A leucine on one of the target's strands sits at the heart of this site, with a methionine-bearing loop on one side and an aspartate-bearing loop on the other. The target is a head-tail adaptor protein from Methylocystaceae, possibly just one domain of it, and the binder is a nanobody. Every structure and binding call here is predicted, and none is measured.

The target sequence: MRAGRLDRAIAIERLGAMDIDLDGVPLDTWTTLATVPAEVVQVAADEFLTGAGVSQSTTIIFRVRYLDGLQETDRVRFNGRAYGVTSLVELGRREGLEIRATTKAADALG

The starting nanobody: DVQLVESGGGLVQPGGSLRLSCAASESVANILVMAWYRQGPGEQRELVAVINSDGQTKYADSVKGRFTISRDNAKNMVYLLMSNLRPEDTAVYYCNRESKDPWGQGTQVTVSS

Structure prediction before any mutation:
């Protein structure tokens, strides 16, 4: 059994990361920094009550080989949807990285 | 934990060329953003060129058309090819991962006649 293998793909995206010499105004452009193999460890859909009714979010835990420089302000694009990074956990000594990322259903379309 | 060692600097005449090298202790394919910086005498360190893991590049306006950043994942190296060098390019050049401490020793580039 080959459980835990990196059999999916994700893109790491960062807002404005490649724009240098700009006059301090960030571009609203997400740039793909890398496309990497990933394991989808867990998928959870949660519902939250708000003043406007019920909102939904999807949280995915990805596992990848260690990546240096991933930031909690980055997002993960997976199956056409964007998930904002909420936490990063290093696995072993620089052997792997667990990425917790989430989006609301409405935000996943945008 | 990633160690970066710069080399390839030297004394060169205006209009000359140099290629700087950056050796990494880990695979550069696992580093999302690599960059070259420089610091002239009495100046703040400034970003010169950036390359991401997908190979996209960006350059400071002062070096566009003259400098080329590249990476070689098989050799685990990042390079800065500098052409048509000018005296104002004189600086210590550093490679780094988005301005993270600690910095290496850098490599001195001096452009003088």
């Amino acid at each position: 059994m080959r459980a835990g293998r990196l059999d999916r793909a994700i893109a790491i995206e960062r807002l404005g990361a490649m724009d240098i010499d700009l006059d301090g105004v960030p571009l609203d452009t997400w740039t793909t920094l890398a496309t990497v193999p990933a394991e989808v460890v867990q998928v959870a859909a949660d519902e939250f009550l708000t003043g406007a009714g019920v909102s939904q979010s999807t949280t995915i835990i990805f596992r990848v080989r260690y990546l240096d420089g991933l930031q909690e302000t980055d997002r993960v694009r997976f199956n056409g949807r964007a998930y904002g990074v909420t936490s990063l956990v290093e696995l072993g000594r620089r052997e792997g990285l667990e990425i917790r990322a989430t989006t609301k259903a409405a935000d996943a379309l945008g | 934990d990633v160690q970066l060692v710069e080399s390839g600097g030297g004394l060169v005449q205006p209009g000359g060329s140099l290629r700087l090298s950056c050796a990494a202790s880990e695979s550069v394919a696992n580093i999302l953003v690599m960059a070259w910086y420089r610091q002239g005498p009495g100046e703040q360190r400034e970003l010169v060129a950036v390359i991401n893991s997908d190979g996209q590049t960006k350059y400071a306006d002062s070096v566009k058309g003259r400098f080329t950043i590249s990476r070689d994942n098989a050799k685990n190296m990042v390079y800065l090819l500098m052409s048509n060098l000018r005296p104002e390019d004189t600086a210590v050049y550093y490679c780094n991962r988005e301005s993270k401490d600690p910095w290496g020793q850098g490599t001195q580039v001096t452009v003088s006649s």

Numbering runs sequentially along each chain, without an antibody scheme. At the start, the nanobody's CDR2 lies along the target strand from T32 to T35, while CDR1 and CDR3 meet the target loop around D68. Each design changes the parent, the best nanobody so far, and is compared with it.

What happens with N30Y, I31N and N52E? In CDR1, N30 makes a backbone hydrogen bond with target D68, which I31 only grazes. In CDR2, N52 rests against target M18 and L33 and bonds to the T32 backbone. The set is computed to be strongly unfavorable, and no reliable complex emerges. A charge beside those greasy side chains may be costly, but the changes can't be separated.

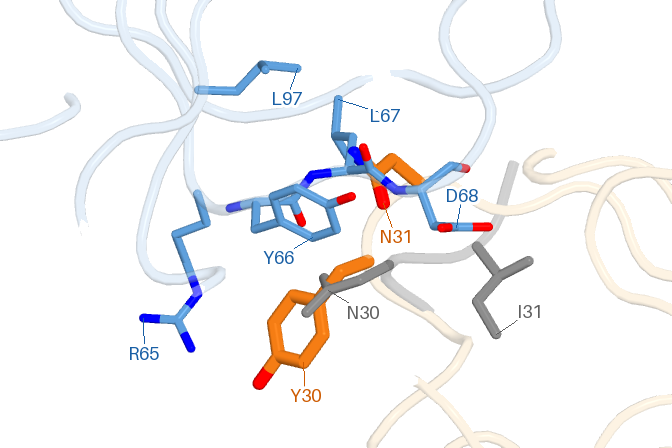
N30Y and I31N laid onto the parent's pose near target R65 to D68, with old side chains gray, new ones orange and target residues blue. In every panel, a dashed line is a polar contact in that particular model; only those that persist from model to model count as bonds in the text.

How about V33M, D54N and K100R? The nanobody's V33 touches target L33, and K100 in CDR3 brushes target D68 and G69. D54 lies against target L33 and A34, bonding to the backbones of L33 and T35. This too is computed to be strongly unfavorable. The model can't place the nanobody with confidence, leaving no contacts to explain why.

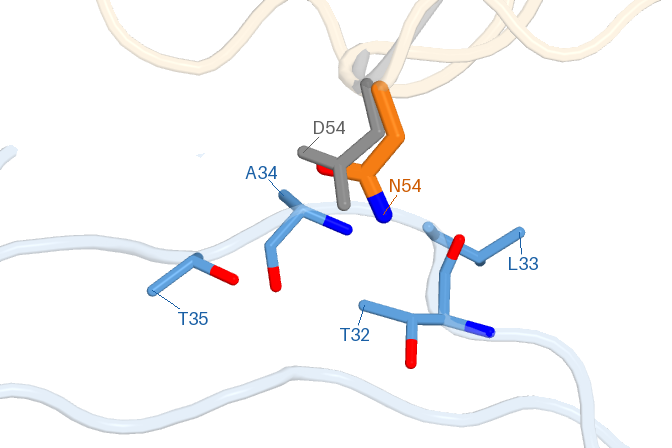
D54N laid onto the parent's pose beside target T32 to T35.

What do E26Q, I31R and D54H do together? E26 in CDR1 forms a salt bridge with target R94, I31 skims target D68, and D54 holds the strand. The computed effect is heavily unfavorable, again without a trustworthy pose. Removing two acids and adding an arginine may suit a site containing R94 poorly, though that is a guess.

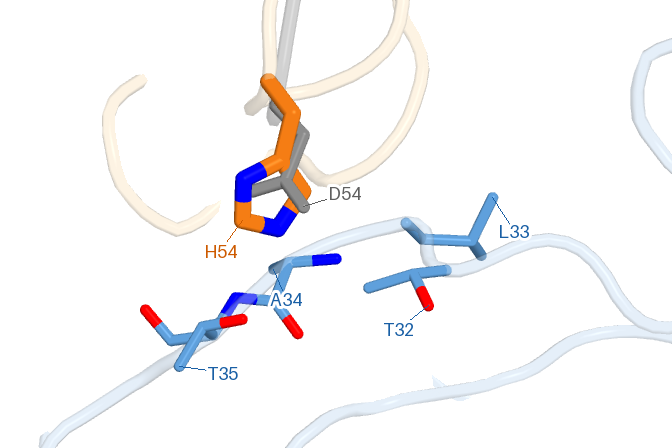
D54H laid onto the parent's pose beside target T32 to T35.

What does S53L do alone? S53 in CDR2 shares a backbone hydrogen bond with target L33 and touches A34. The change is computed to be favorable, and this design becomes the parent. Leucine keeps the same partners, so the contacts don't explain the gain, but it plausibly buries more nonpolar surface over the small alanine.

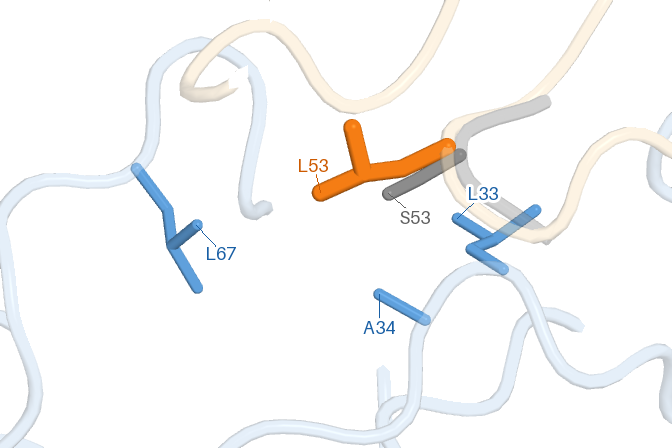
S53L with target L33, A34 and L67.

How do T57P and K58N fare? In CDR2, T57 hardly reaches target M18, while K58 lies across M18 and I20. The pair is computed to be unfavorable. N58 trades that packing for a hydrogen bond to the M18 backbone. Farther off, N30 loses target Y66 and D54 loses its packing with target L33, so the proline may be disturbing how the loop sits.

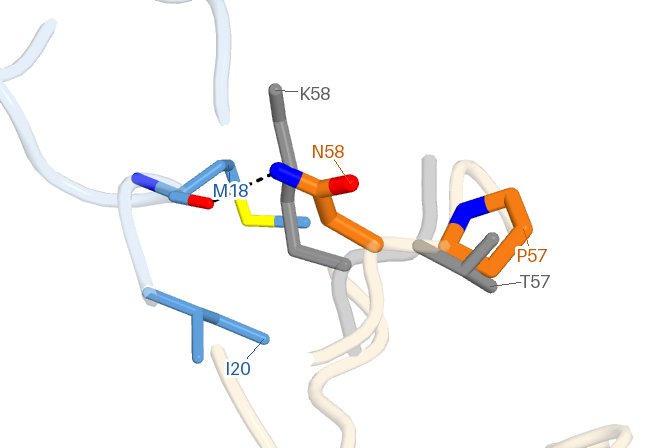
K58N and T57P near target M18 and I20.

And V28L, N30G and D54L? V28 in CDR1 has no lasting target contact, N30 leans on target Y66 and bonds to D68, and D54 bonds to the strand. Together they are computed to be unfavorable. L28 still finds no partner, G30 gives up Y66, and L54 touches target T32 to A34 but loses the hydrogen bonds. K58 also lets go of target I20. These losses seem to outweigh a new salt bridge from K100 to target D68.

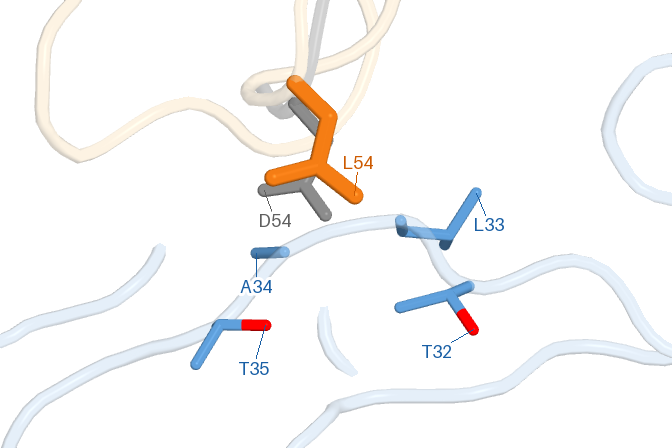
D54L against target T32 to T35.

What comes of V33L? This CDR1 valine rests on the target's L33. The extra carbon is computed to be unfavorable. The new leucine touches the same residue and E98 gains a hydrogen bond to target Q71, but D54 loses its packing with target L33. A longer side chain here probably nudges CDR2 out of place.

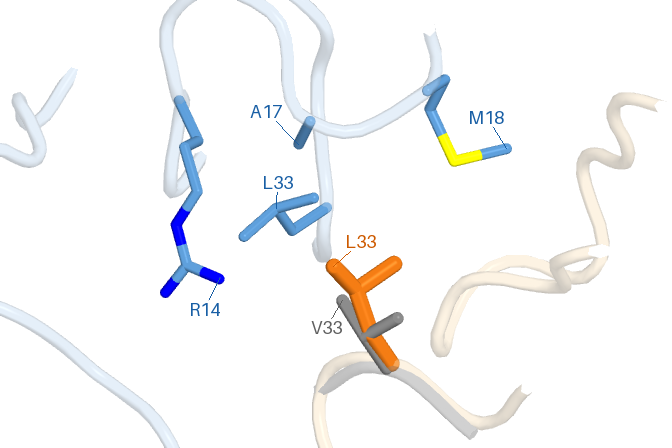
V33L among target R14, A17, M18 and L33.

What about L32F with D54E? L32 in CDR1 nestles against target L67, G69 and L70 and makes a backbone bond with D68, while D54 sits on the strand. The result is computed to be very unfavorable, with no dependable pose. A rigid ring may not fit where the leucine does, although either change could be responsible.

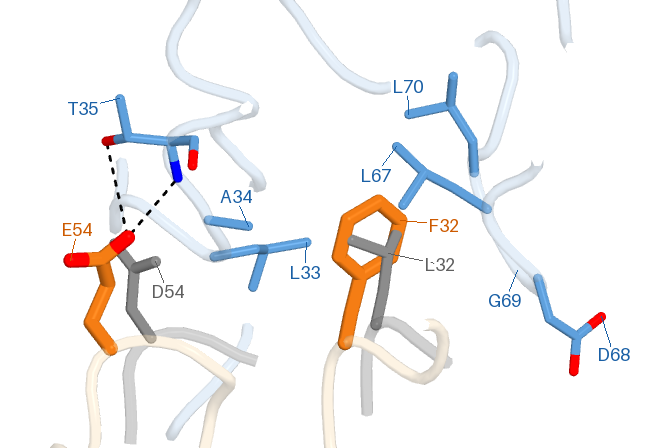
L32F and D54E with target L33 to T35 and L67 to L70.

Where do D54I and K100Y lead? D54 bonds to the target's L33 and T35 backbones, and K100 lightly touches D68 and G69. This design is computed to be unfavorable. I54 keeps the L33 bond and contacts T32 and A34 but cannot bond to T35, while Y100 makes no sustained contact. Both changes replace a charge with hydrophobic bulk that apparently earns little.

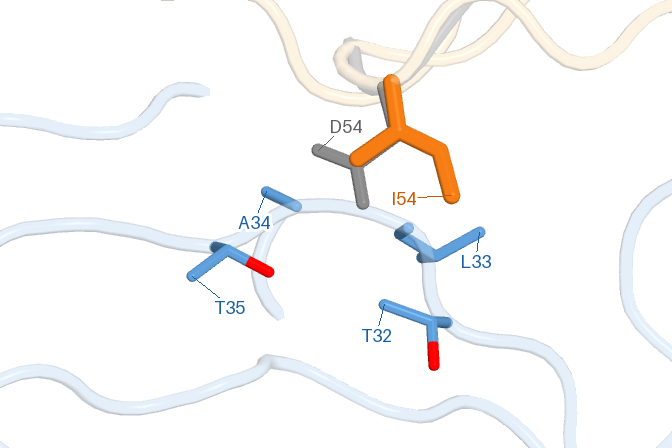
D54I beside target T32 to T35.

How does the parent take I51T and D54T? I51 in CDR2 only skims target M18, and D54 grips the strand as before. The outcome is computed to be about neutral, so the parent stays. T51 remains marginal, and T54 keeps the target L33 bond while touching T32 to A34. The T35 bond goes, as does N30's contact with target Y66. A small polar residue seems tolerable at 54, at least in this pairing.

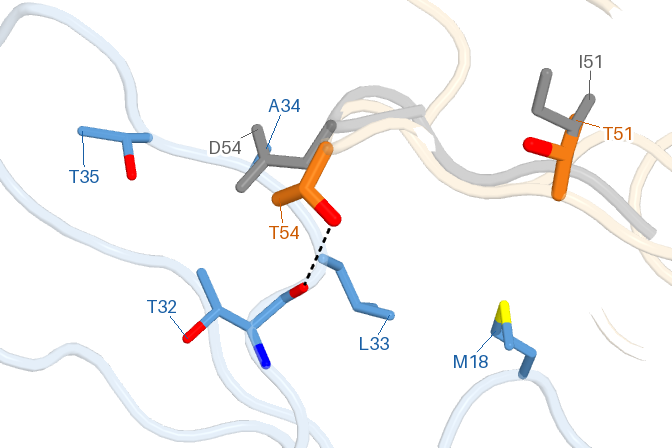
D54T and I51T with target M18 and T32 to T35.

What follows from V50Y and N52M? V50 in CDR2 touches target M18 and I20, and N52 contacts M18 and L33 and bonds to the T32 backbone. The two are computed to be unfavorable. Y50 keeps valine's partners, while M52 shifts to target T31 and L33 and drops the bond. Q56 now bonds to T32 and V33 reaches M18, but K58 loses M18. The added bulk may crowd that target methionine.

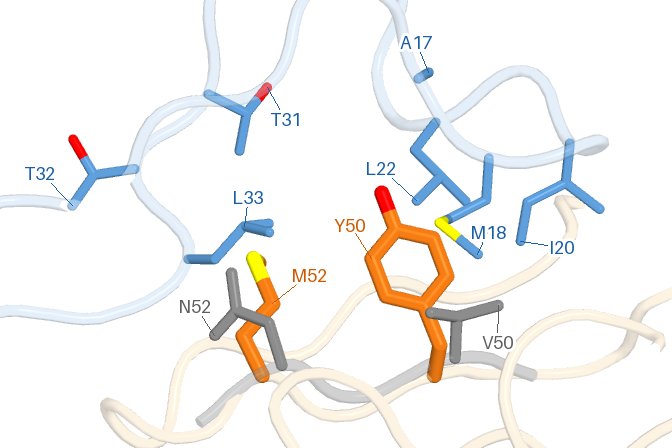
N52M and V50Y near target M18, I20 and T31 to L33.

What is K58N worth by itself? The lysine stretches over target M18 and I20. Replacing it is computed to make little difference, and it isn't kept. N58 again bonds to the M18 backbone, apparently a fair trade for the lost packing. That points to T57P, alone or in combination, as the earlier pair's problem.

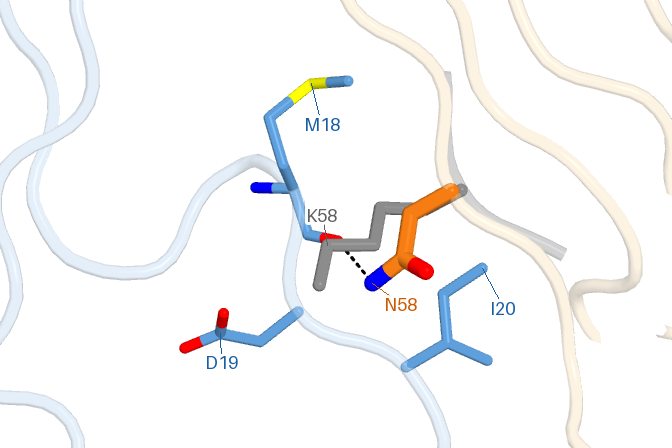
K58N beside target M18, D19 and I20.

What if E26Y joins L32Y? E26 pairs with target R94, and L32 tucks against the target loop from L67 to L70. The combination is computed to be sharply unfavorable, and the complex can't be modelled confidently. Both designs with a ring at 32 end this way, as do both that remove E26, so either change is suspect.

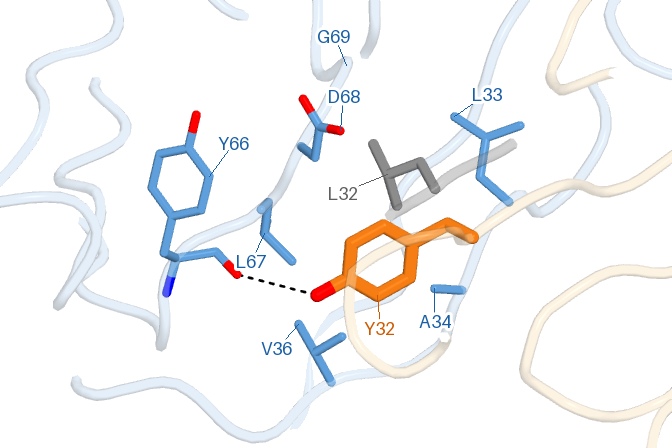
L32Y near target L33, A34, V36 and Y66 to G69.

How do N52L and D54E work as a pair? N52 touches target M18 and L33 and bonds to T32, while D54 bonds to the L33 and T35 backbones. They are computed to be favorable, and both carry forward. L52 sits against target L33, and E54 keeps aspartate's bonds while adding one to the T35 side chain. L32 gains contact with target D68 and framework L47 with D19, though N30 loses Y66 and V33 loses L33. Glutamate's reach and leucine's greasiness may both help. The result also casts suspicion on L32F in the earlier D54E design.

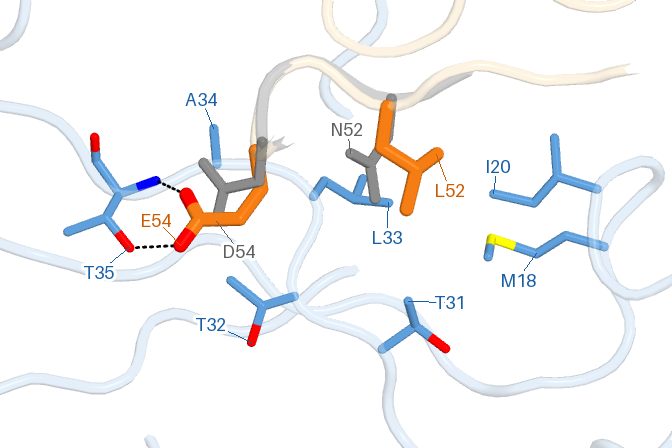
D54E and N52L with target M18, I20 and T31 to T35.

Does E98D matter? E98 in CDR3 forms a salt bridge with target R14. Shortening it is computed to be roughly neutral, leaving the parent in place. D98 bonds to target Q71 instead, so one polar partner seems to substitute for another. Among other shifts, V33 regains target L33 and framework D61 comes near the like-charged target D21.

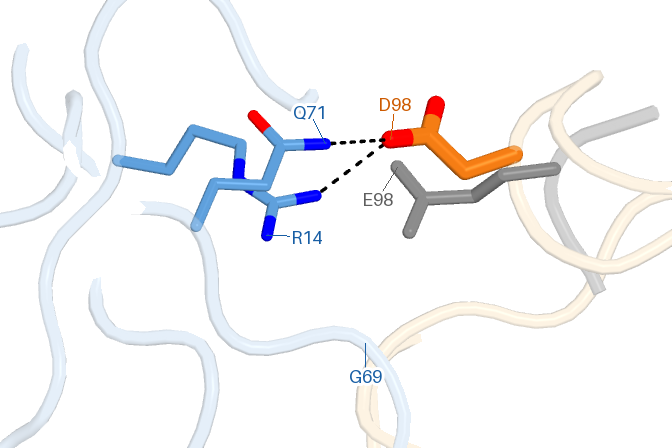
E98D with target R14, G69 and Q71.

What happens under V50T, R97P and K100R? V50 now just brushes target I20. In CDR3, R97 lies against target D68 and forms a salt bridge with it, while K100 grazes D68 and G69. The trio is computed to be favorable and becomes the parent. R100 takes over the salt bridge, P97 scarcely meets D68, and T50 has no regular contact. In CDR1, A29 and N30 gain hydrogen bonds to target R65, and N30 recovers Y66. The handover may let CDR1 settle closer, but no single change can claim the credit.

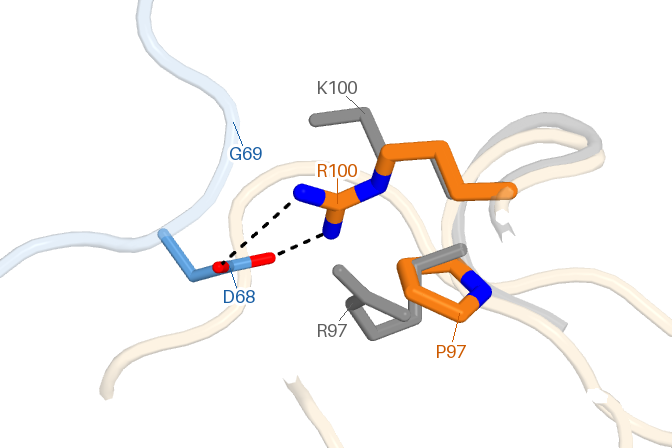
K100R and R97P beside target D68 and G69.

What is the effect of N30Y with E54D? N30 bonds to target R65 and D68 and touches Y66, while E54 spans T32 to T35. The design is computed to be strongly unfavorable. Y30 spreads over target Y66 to D68, but the R65 bonds from both 29 and 30 vanish, and D54 no longer bonds to T35. The extra packing seemingly can't replace those polar contacts.

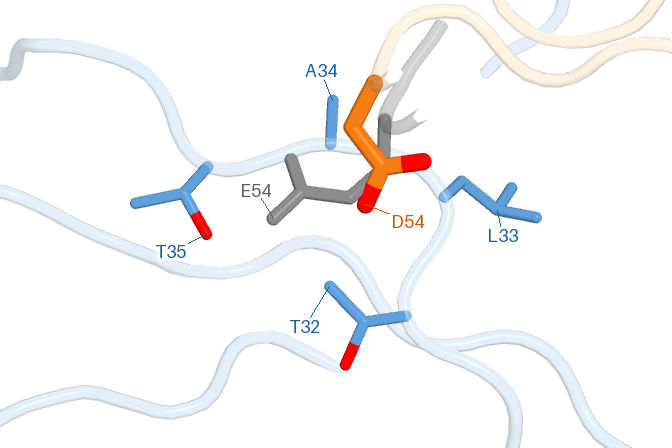
E54D beside target T32 to T35.

And what of E54L, K58T and P97V? E54 bonds to target L33 and T35, K58 covers M18 and I20, and P97 skirts D68. By a wide margin, this set is computed to be unfavorable. L54 keeps the L33 bond and touches T32 but loses A34 and T35. T58 keeps lysine's partners, and V97 finds none. CDR1 also loses its bonds to target R65, suggesting that the fit loosens on both sides.

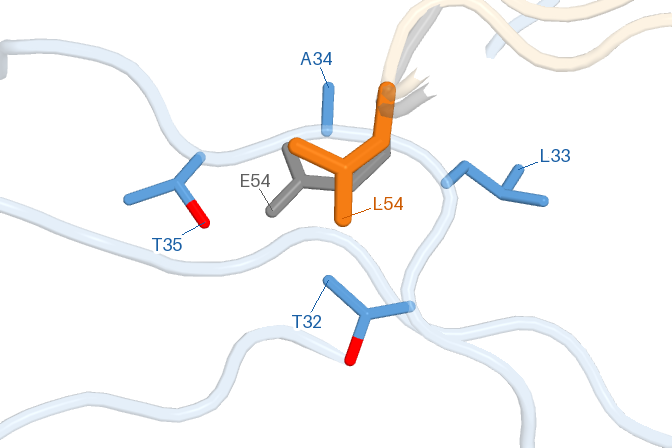
E54L beside target T32 to T35.

The best design carries V50T, N52L, S53L, D54E, R97P and K100R. It is computed to be far more favorable than the start, with a confidently predicted interface.

Its sequence: DVQLVESGGGLVQPGGSLRLSCAASESVANILVMAWYRQGPGEQRELVATILLEGQTKYADSVKGRFTISRDNAKNMVYLLMSNLRPEDTAVYYCNPESRDPWGQGTQVTVSS

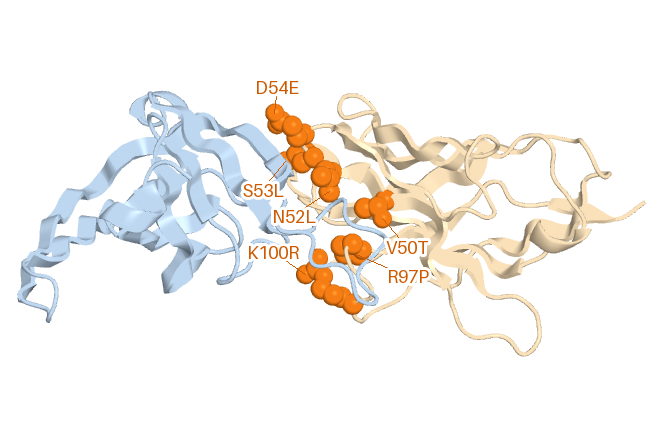
The final complex, with the target pale blue, the nanobody pale orange and side chains that differ from the start as orange spheres.

So what does this target want? Along its strand, the predictions favor backbone pairing with L33, leucines at nanobody positions 52 and 53, and a glutamate at 54 that reaches target T35. Of those choices, only the leucine at 53 is supported by a single change. At the target's aspartate loop, they favor leucine at 32, asparagine at 30 to bond with R65, and an arginine for D68, placed at 100 alongside proline at 97. Glutamate at 26 supplies a partner for target R94.

Positions 58 and 98 look more forgiving, while 33 prefers valine to leucine. The predictions argue for avoiding aromatic rings at 30, 32 and 50, proline at 57, and leucine or isoleucine at 54, though each of those warnings comes from designs with several changes at once.